# Changing a nanobody against a bacterial CopG domain protein

The target, a ribbon-helix-helix CopG domain-containing protein: MSEIVSLELPGESLRSAQEVASRTHRRVEDVLVEWIDKAAAEVPVESLSDESILSLCDMQMTDADQETLSRLLSRNRENRLSELERRQLGDLMTVYRRGLVRKAQAWKEAVARGLKASLS

The starting binder, a nanobody: DVQLQESGGGLVQAGGSLRLSCAASGSLLSMKEVGWWRQAPGKEREFVARIINKHWTTLADSVKGRFTISIDSAENTLALQMNRLKPEDTAVYYCFAQLSRKYWGQGTQVTVSS

Modelled complex:
């Protein structure tokens, strides 16, 4: 389901989105939705539907990302990271940490709502 | 607009495996969500597996441990590896992608015989 919303954008924001759209061969609207969706990923778990919370409880990092992260962490312990690999590790660690926090928040909320059993 | 085309469906014996593929005309890694849904005759379309923001996967309880979802970024295809298939997995499988709009493929039939 999607709904239409009309927005008045600051000129700077529109120009930035237009530049990205041109470089990536996308519609400007698609770029804007991507930016809004990324910001919405920070929406508090407590405001989400029961179904959304349960989905977050069970989410896992992709196999490809897990393999990449495992490899980079092993090389880091051996002090063998290149500058490129160090940036890659940092970026992927950020994704991982944010995901872990959000998953933990979803579990806490799921238990509070009675959607998951409190097993401890 | 993104166009999605499924392939890989067919007839297979219970316990067997199939690999579904979905070719996309737009970048799958740029999508908010990509995934697979299925619909058996006389039933509602149901969720099977998805990748959210290219980093996170979820699967329906009924397929966990048996199905794996992945993106091949070089080919820009979404794959569903289906193992240990059961007759209840029989359905039309639809590729799904979403950014500002929702996009659906036309579906591919998977039939699992006993």
């Amino acid at each position: 389901m999607s709904e239409i919303v009309s927005l008045e954008l600051p000129g700077e924001s529109l120009r930035s989105a237009q530049e990205v759209a041109s470089r990536t061969h996308r519609r400007v609207e698609d770029v804007l939705v991507e930016w809004i969706d990324k910001a919405a990923a920070e929406v508090p778990v407590e405001s989400l539907s029961d179904e959304s919370i349960l989905s977050l409880c069970d989410m896992q990092m992709t196999d490809a990302d897990q393999e990449t992260l495992s490899r980079l962490l092993s090389r880091n312990r051996e002090n063998r990271l290149s500058e490129l690999e160090r940036r890659q590790l940092g970026d992927l660690m950020t994704v991982y940490r944010r995901g872990l926090v959000r998953k933990a928040q979803a579990w806490k909320e799921a238990v509070a709502r009675g959607l998951k059993a409190s097993l401890s | 607009d993104v166009q999605l085309q499924e392939s890989g469906g067919g007839l297979v014996q219970a316990g067997g495996s199939l690999r579904l593929s979905c070719a996309a005309s737009g970048s799958l890694l740029s999508m908010k969500e990509v995934g697979w849904w299925r619909q058996a005759p006389g039933k509602e379309r149901e969720f099977v597996a998805r990748i959210i923001n290219k980093h996170w996967t979820t699967l329906a309880d009924s397929v966990k441990g048996r199905f794996t979802i992945s993106i091949d970024s070089a080919e820009n295809t979404l794959a569903l590896q289906m193992n240990r298939l059961k007759p209840e997995d029989t359905a039309v499988y639809y590729c799904f992608a979403q950014l500002s709009r929702k996009y659906w493929g036309q579906g591919t039939q998977v039939t699992v015989s006993s």

Numbering is sequential along each chain, with no antibody scheme. Every complex here is modeled, and every outcome is a prediction rather than a measurement.

The binder's CDR2 loop lies along the target's Met59 to Thr62 loop, beside a helix carrying Val95 and Gly99. CDR1 meets target Asp37, and CDR3 sits near target Asp30. Each binder mutant is built on and compared with the baseline, the best design so far.

## Tryptophan 56 to phenylalanine, leucine 99 to arginine

Problem: Trp56 in CDR2 rests against target Met59, Gln60, Met61, Val95 and Gly99, and Leu99 in CDR3 against target Asp30 and Glu34. How does replacing both fare?

Solution: The calculation disfavors it. Phe56 keeps those neighbors, Arg99 finds no lasting partner, and the binder shifts, losing its Lys32 salt bridge to target Asp37. Either change could be responsible.

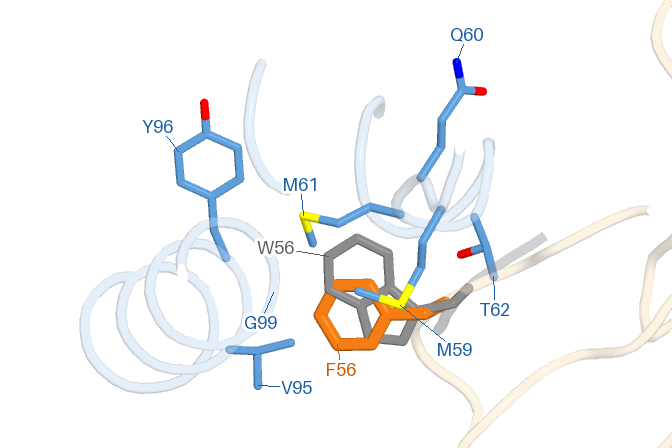
Tryptophan 56 (gray) to phenylalanine (orange), with target residues including Met59 and Val95 (blue). Only one of the repeated predictions is pictured each time, with dashes for its possible hydrogen bonds; the discussion ignores those that don't recur across predictions.

## Histidine 55 to arginine, tryptophan 56 to isoleucine

Problem: His55 in CDR2 pairs backbones with target Thr62, hydrogen-bonds to target Asp65 and, like Trp56, touches target Val95. What happens when both are replaced?

Solution: The mutant is predicted to be severely damaging. It cannot be placed reliably, so contacts offer no explanation.

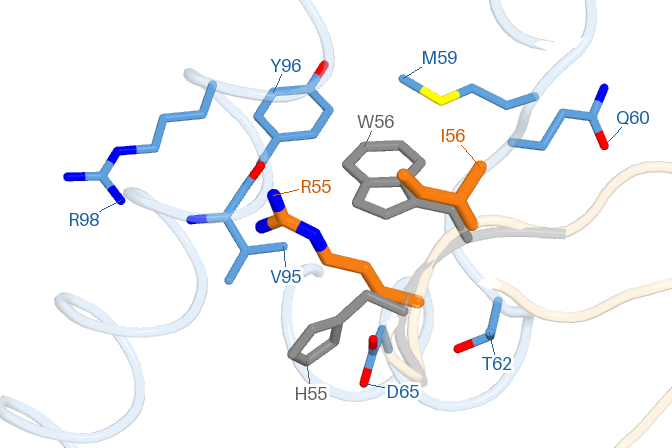
Histidine 55 to arginine and tryptophan 56 to isoleucine, overlaid on the baseline pose near target Asp65 and Val95.

## Tryptophan 56 to phenylalanine

Problem: Trp56 spans the target's loop and helix. What does this change do alone?

Solution: It is disfavored. Phe56 touches the same residues, but binder Thr57 loses a hydrogen bond to the target's Gln60 backbone. The smaller ring probably fills the site less well.

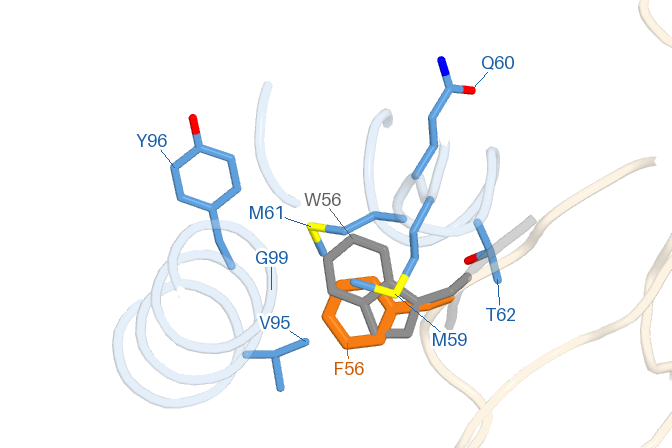
Tryptophan 56 to phenylalanine, with target Gln60 and Val95.

## Threonine 57 to lysine

Problem: Thr57 in CDR2 hydrogen-bonds to the target's Gln60 backbone and touches target Thr62. How does lysine compare?

Solution: Lysine is predicted to be advantageous and joins the baseline. It keeps the backbone pairing, lies against target Gln60 and Thr62, and forms a salt bridge with target Asp63, the likely source of the gain.

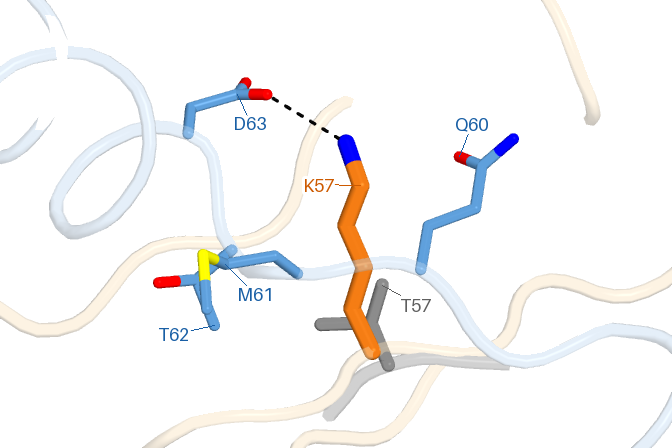
Threonine 57 to lysine, with target Gln60 and Asp63.

## Leucine 99 to tyrosine

Problem: Leu99 now touches target Asp30. Does an aromatic ring make a difference?

Solution: It is predicted to be tolerated, and the baseline stays. Tyr99 also reaches target Val33 and Glu34, which apparently adds little.

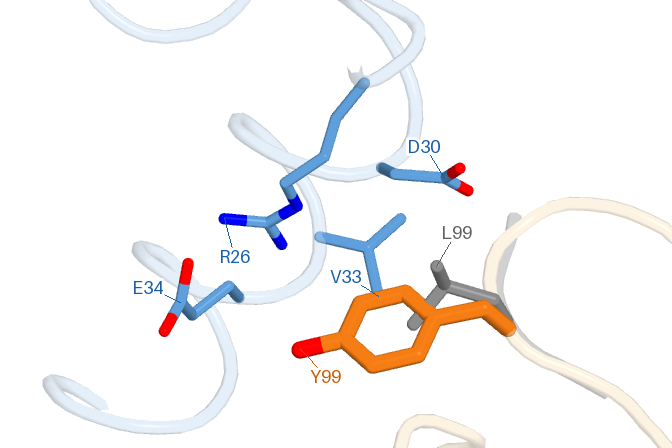
Leucine 99 to tyrosine, with target Asp30, Val33 and Glu34.

## Tryptophan 56 to phenylalanine, beside Lys57

Problem: Trp56 still lies between target Met59 and Val95. How does phenylalanine fare with Lys57 present?

Solution: The calculation again disfavors it. The ring keeps its neighbors, but the binder shifts, bringing its Arg50 and Thr58 to target Ser55. Lysine apparently cannot compensate for the smaller ring.

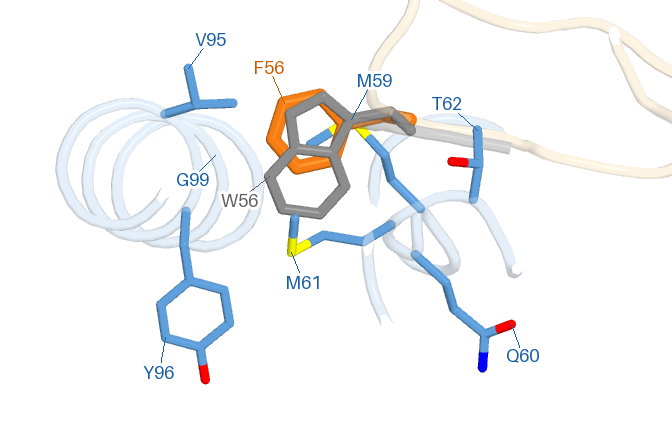
Tryptophan 56 to phenylalanine, with target Met59 and Met61.

## Lysine 57 to histidine

Problem: Lys57 contacts target Gln60, Thr62 and Asp63. What does histidine do here?

Solution: It is predicted to be damaging. Backbone pairing and packing survive, but the salt bridge goes, probably because histidine is shorter and mostly neutral.

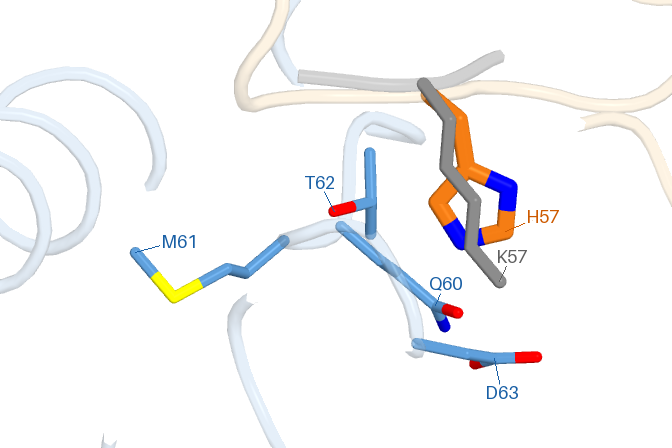
Lysine 57 to histidine, with target Gln60 and Asp63.

## Histidine 55 to arginine

Problem: His55 meets target Thr62, Asp65 and Val95. How does arginine fare alone?

Solution: It is predicted to be tolerated, though not kept. Arg55 retains the backbone pairing, forms a salt bridge with target Asp65 and reaches target Tyr96, while binder Trp56 loses target Val95. These effects may cancel.

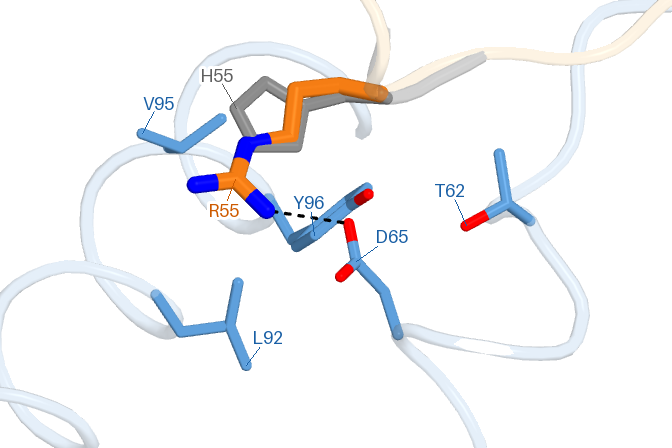
Histidine 55 to arginine, with target Asp65 and Tyr96.

## Tryptophan 56 to asparagine

Problem: Trp56 touches target Met59, Met61 and Val95. What follows from substituting an amide?

Solution: The calculation strongly disfavors it and finds no dependable placement. A small polar group presumably suits this largely hydrophobic patch poorly.

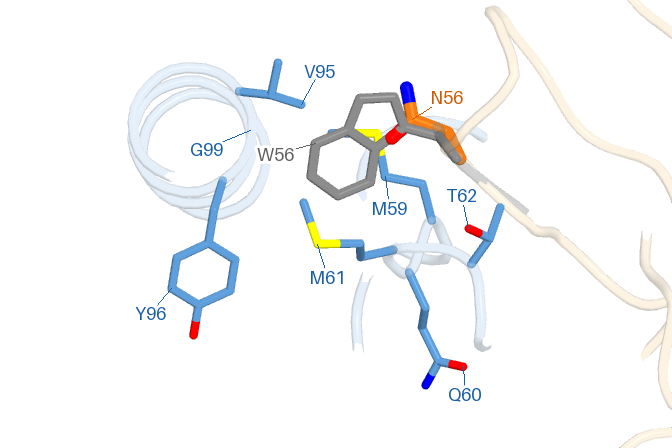
Tryptophan 56 to asparagine, overlaid on the baseline pose near target Met59 and Val95.

## Serine 100 to histidine

Problem: Ser100 in CDR3 hydrogen-bonds to target Arg27 and Asp30 and touches target Glu29. Does replacing it matter?

Solution: The change is predicted to be tolerated, leaving the baseline in place. His100 trades those contacts for target Val33, suggesting that they are replaceable.

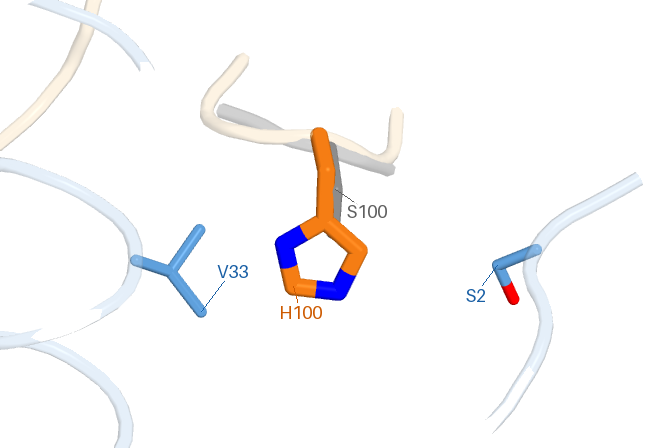
Serine 100 to histidine, with the old binder overlaid on the new pose near target Ser2 and Val33.

## Tryptophan 56 to methionine, lysine 57 to histidine

Problem: Trp56 covers target Met59 and Met61, and Lys57 pairs with target Asp63. How does this combination fare?

Solution: It is predicted to be severely damaging, with no trustworthy pose. His57 alone costs less, so losing the aromatic ring probably adds to the harm.

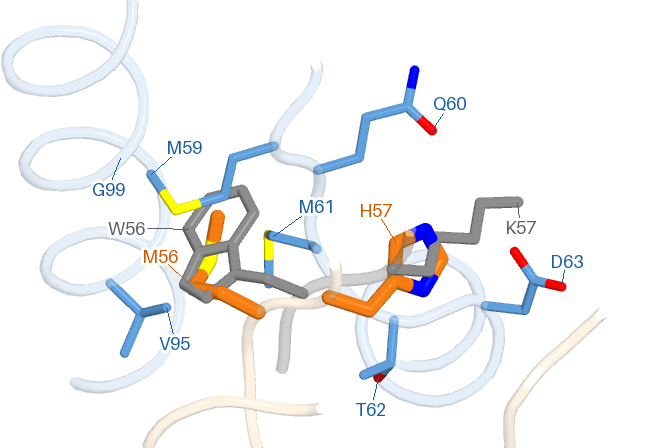
Tryptophan 56 to methionine and lysine 57 to histidine, with target Met59 and Asp63.

## Tryptophan 56 to serine

Problem: Trp56 reaches from target Met59 to target Gly99. How does serine compare?

Solution: Serine is strongly disfavored, and the binder's position becomes uncertain. So short a side chain likely leaves the patch uncovered.

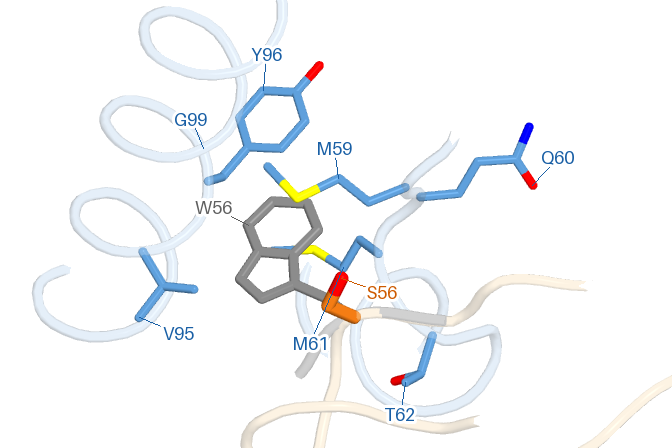
Tryptophan 56 to serine, overlaid on the baseline pose near target Met59 and Gly99.

## Leucine 99 to histidine, arginine 101 to asparagine

Problem: In CDR3, Leu99 touches target Asp30, and Arg101 sits near the similarly charged target Arg27. What does replacing both do?

Solution: The pair is predicted to be tolerated and is not kept. Neither new residue holds a steady contact. Relieved repulsion may offset lost packing, or both may matter little.

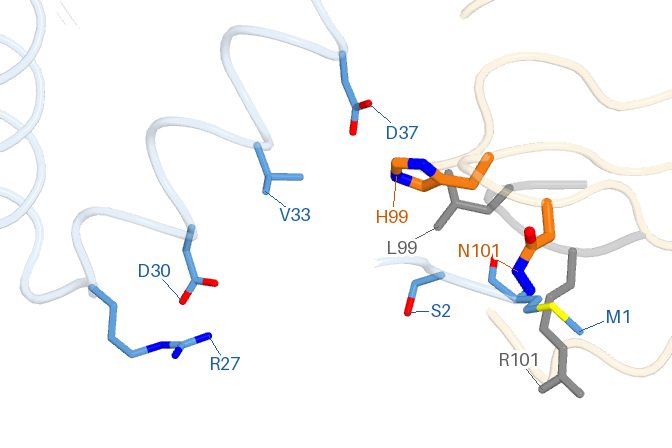
Leucine 99 to histidine and arginine 101 to asparagine, with target Arg27 and Asp30.

## Lysine 32 to arginine, isoleucine 52 to valine

Problem: Lys32 in CDR1 forms a salt bridge with target Asp37, and Ile52 in CDR2 grazes target Ser55. How does this pair fare?

Solution: The calculation favors it, and both changes enter the baseline. Arg32 keeps the bridge and adds packing against target Asp37, while Val52 has no lasting contact. Arginine's broad charged group may fit better, but neither change is tested alone.

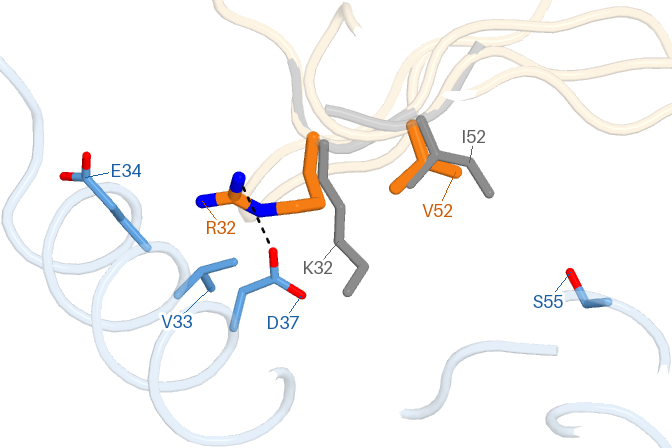
Lysine 32 to arginine and isoleucine 52 to valine, with target Asp37 and Ser55.

## Tryptophan 56 to leucine

Problem: Trp56 now touches target Tyr96 as well as its earlier partners. What does leucine do?

Solution: It is predicted to be severely damaging. Leu56 reaches only target Met59 and Met61, losing the helix. Hydrophobicity without reach seems insufficient.

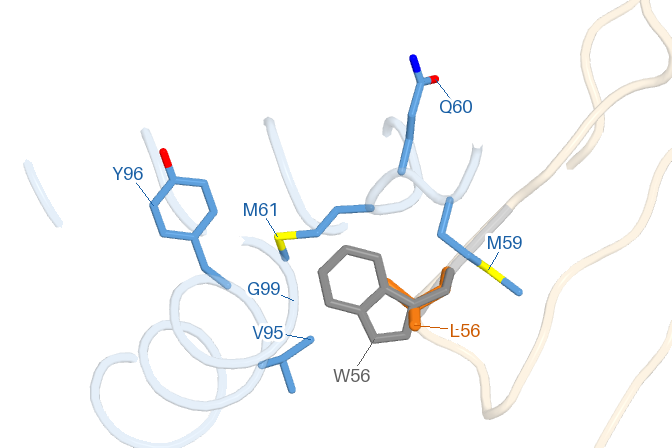
Tryptophan 56 to leucine, with target Met59, Met61 and Val95.

## Tryptophan 56 to phenylalanine, arginine 101 to threonine

Problem: Trp56 spans the target's loop and helix, and Arg101 lies against target Arg27. What happens when both change?

Solution: The mutant is disfavored. Phe56 loses target Gln60 and Tyr96, Thr101 has no steady partner, and hydrogen bonds to target Asp37 and Ser2 disappear elsewhere. The earlier single changes point to phenylalanine as the likelier cause.

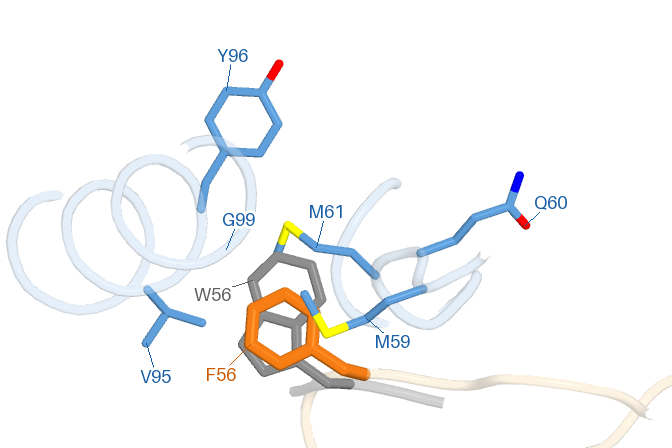
Tryptophan 56 to phenylalanine, with target Gln60 and Tyr96.

## Leucine 99 to glycine

Problem: Leu99 rests on target Asp30. Does removing its side chain matter?

Solution: Removal is predicted to be tolerated, and the baseline stands. The glycine only brushes target Asp30 and Val33, so leucine probably contributes little.

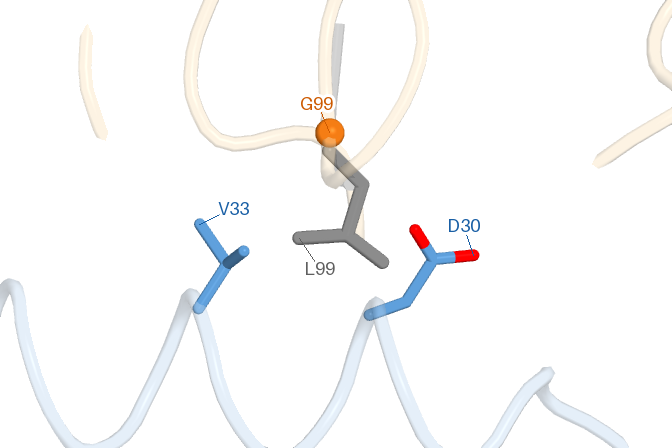
Leucine 99 to glycine, with target Asp30 and Val33.

## The resulting design

The best design overall: DVQLQESGGGLVQAGGSLRLSCAASGSLLSMREVGWWRQAPGKEREFVARIVNKHWKTLADSVKGRFTISIDSAENTLALQMNRLKPEDTAVYYCFAQLSRKYWGQGTQVTVSS

It carries lysine 32 to arginine, isoleucine 52 to valine and threonine 57 to lysine. The calculation strongly favors it over the start, with moderate confidence in its modeled interface.

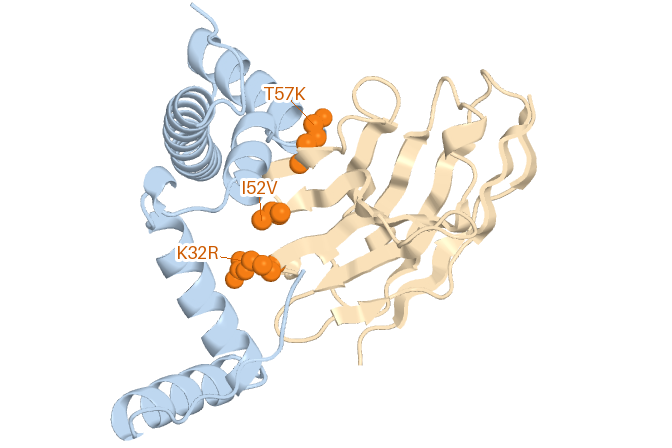
The whole complex, target pale blue and binder pale orange, with the changed side chains Arg32, Val52 and Lys57 as orange spheres.

## What this target wants from a binder

The predictions favor an interface carried by CDR2. Position 56 needs the broad ring of tryptophan between target Met59, Met61 and the Val95 helix. Position 57 does best with a long, positive lysine reaching target Asp63, while position 55 accepts histidine or arginine facing target Asp65. Both flanking residues also pair backbones with the target's loop.

Arg32 against target Asp37 is favored together with Val52, though their separate contributions are unknown. Binder positions 99 to 101 appear permissive, with no change there bringing a predicted gain.

The changes to avoid are histidine at 57 and any shrinking of Trp56: phenylalanine is plainly disfavored, and every mutant without an aromatic ring there is strongly disfavored.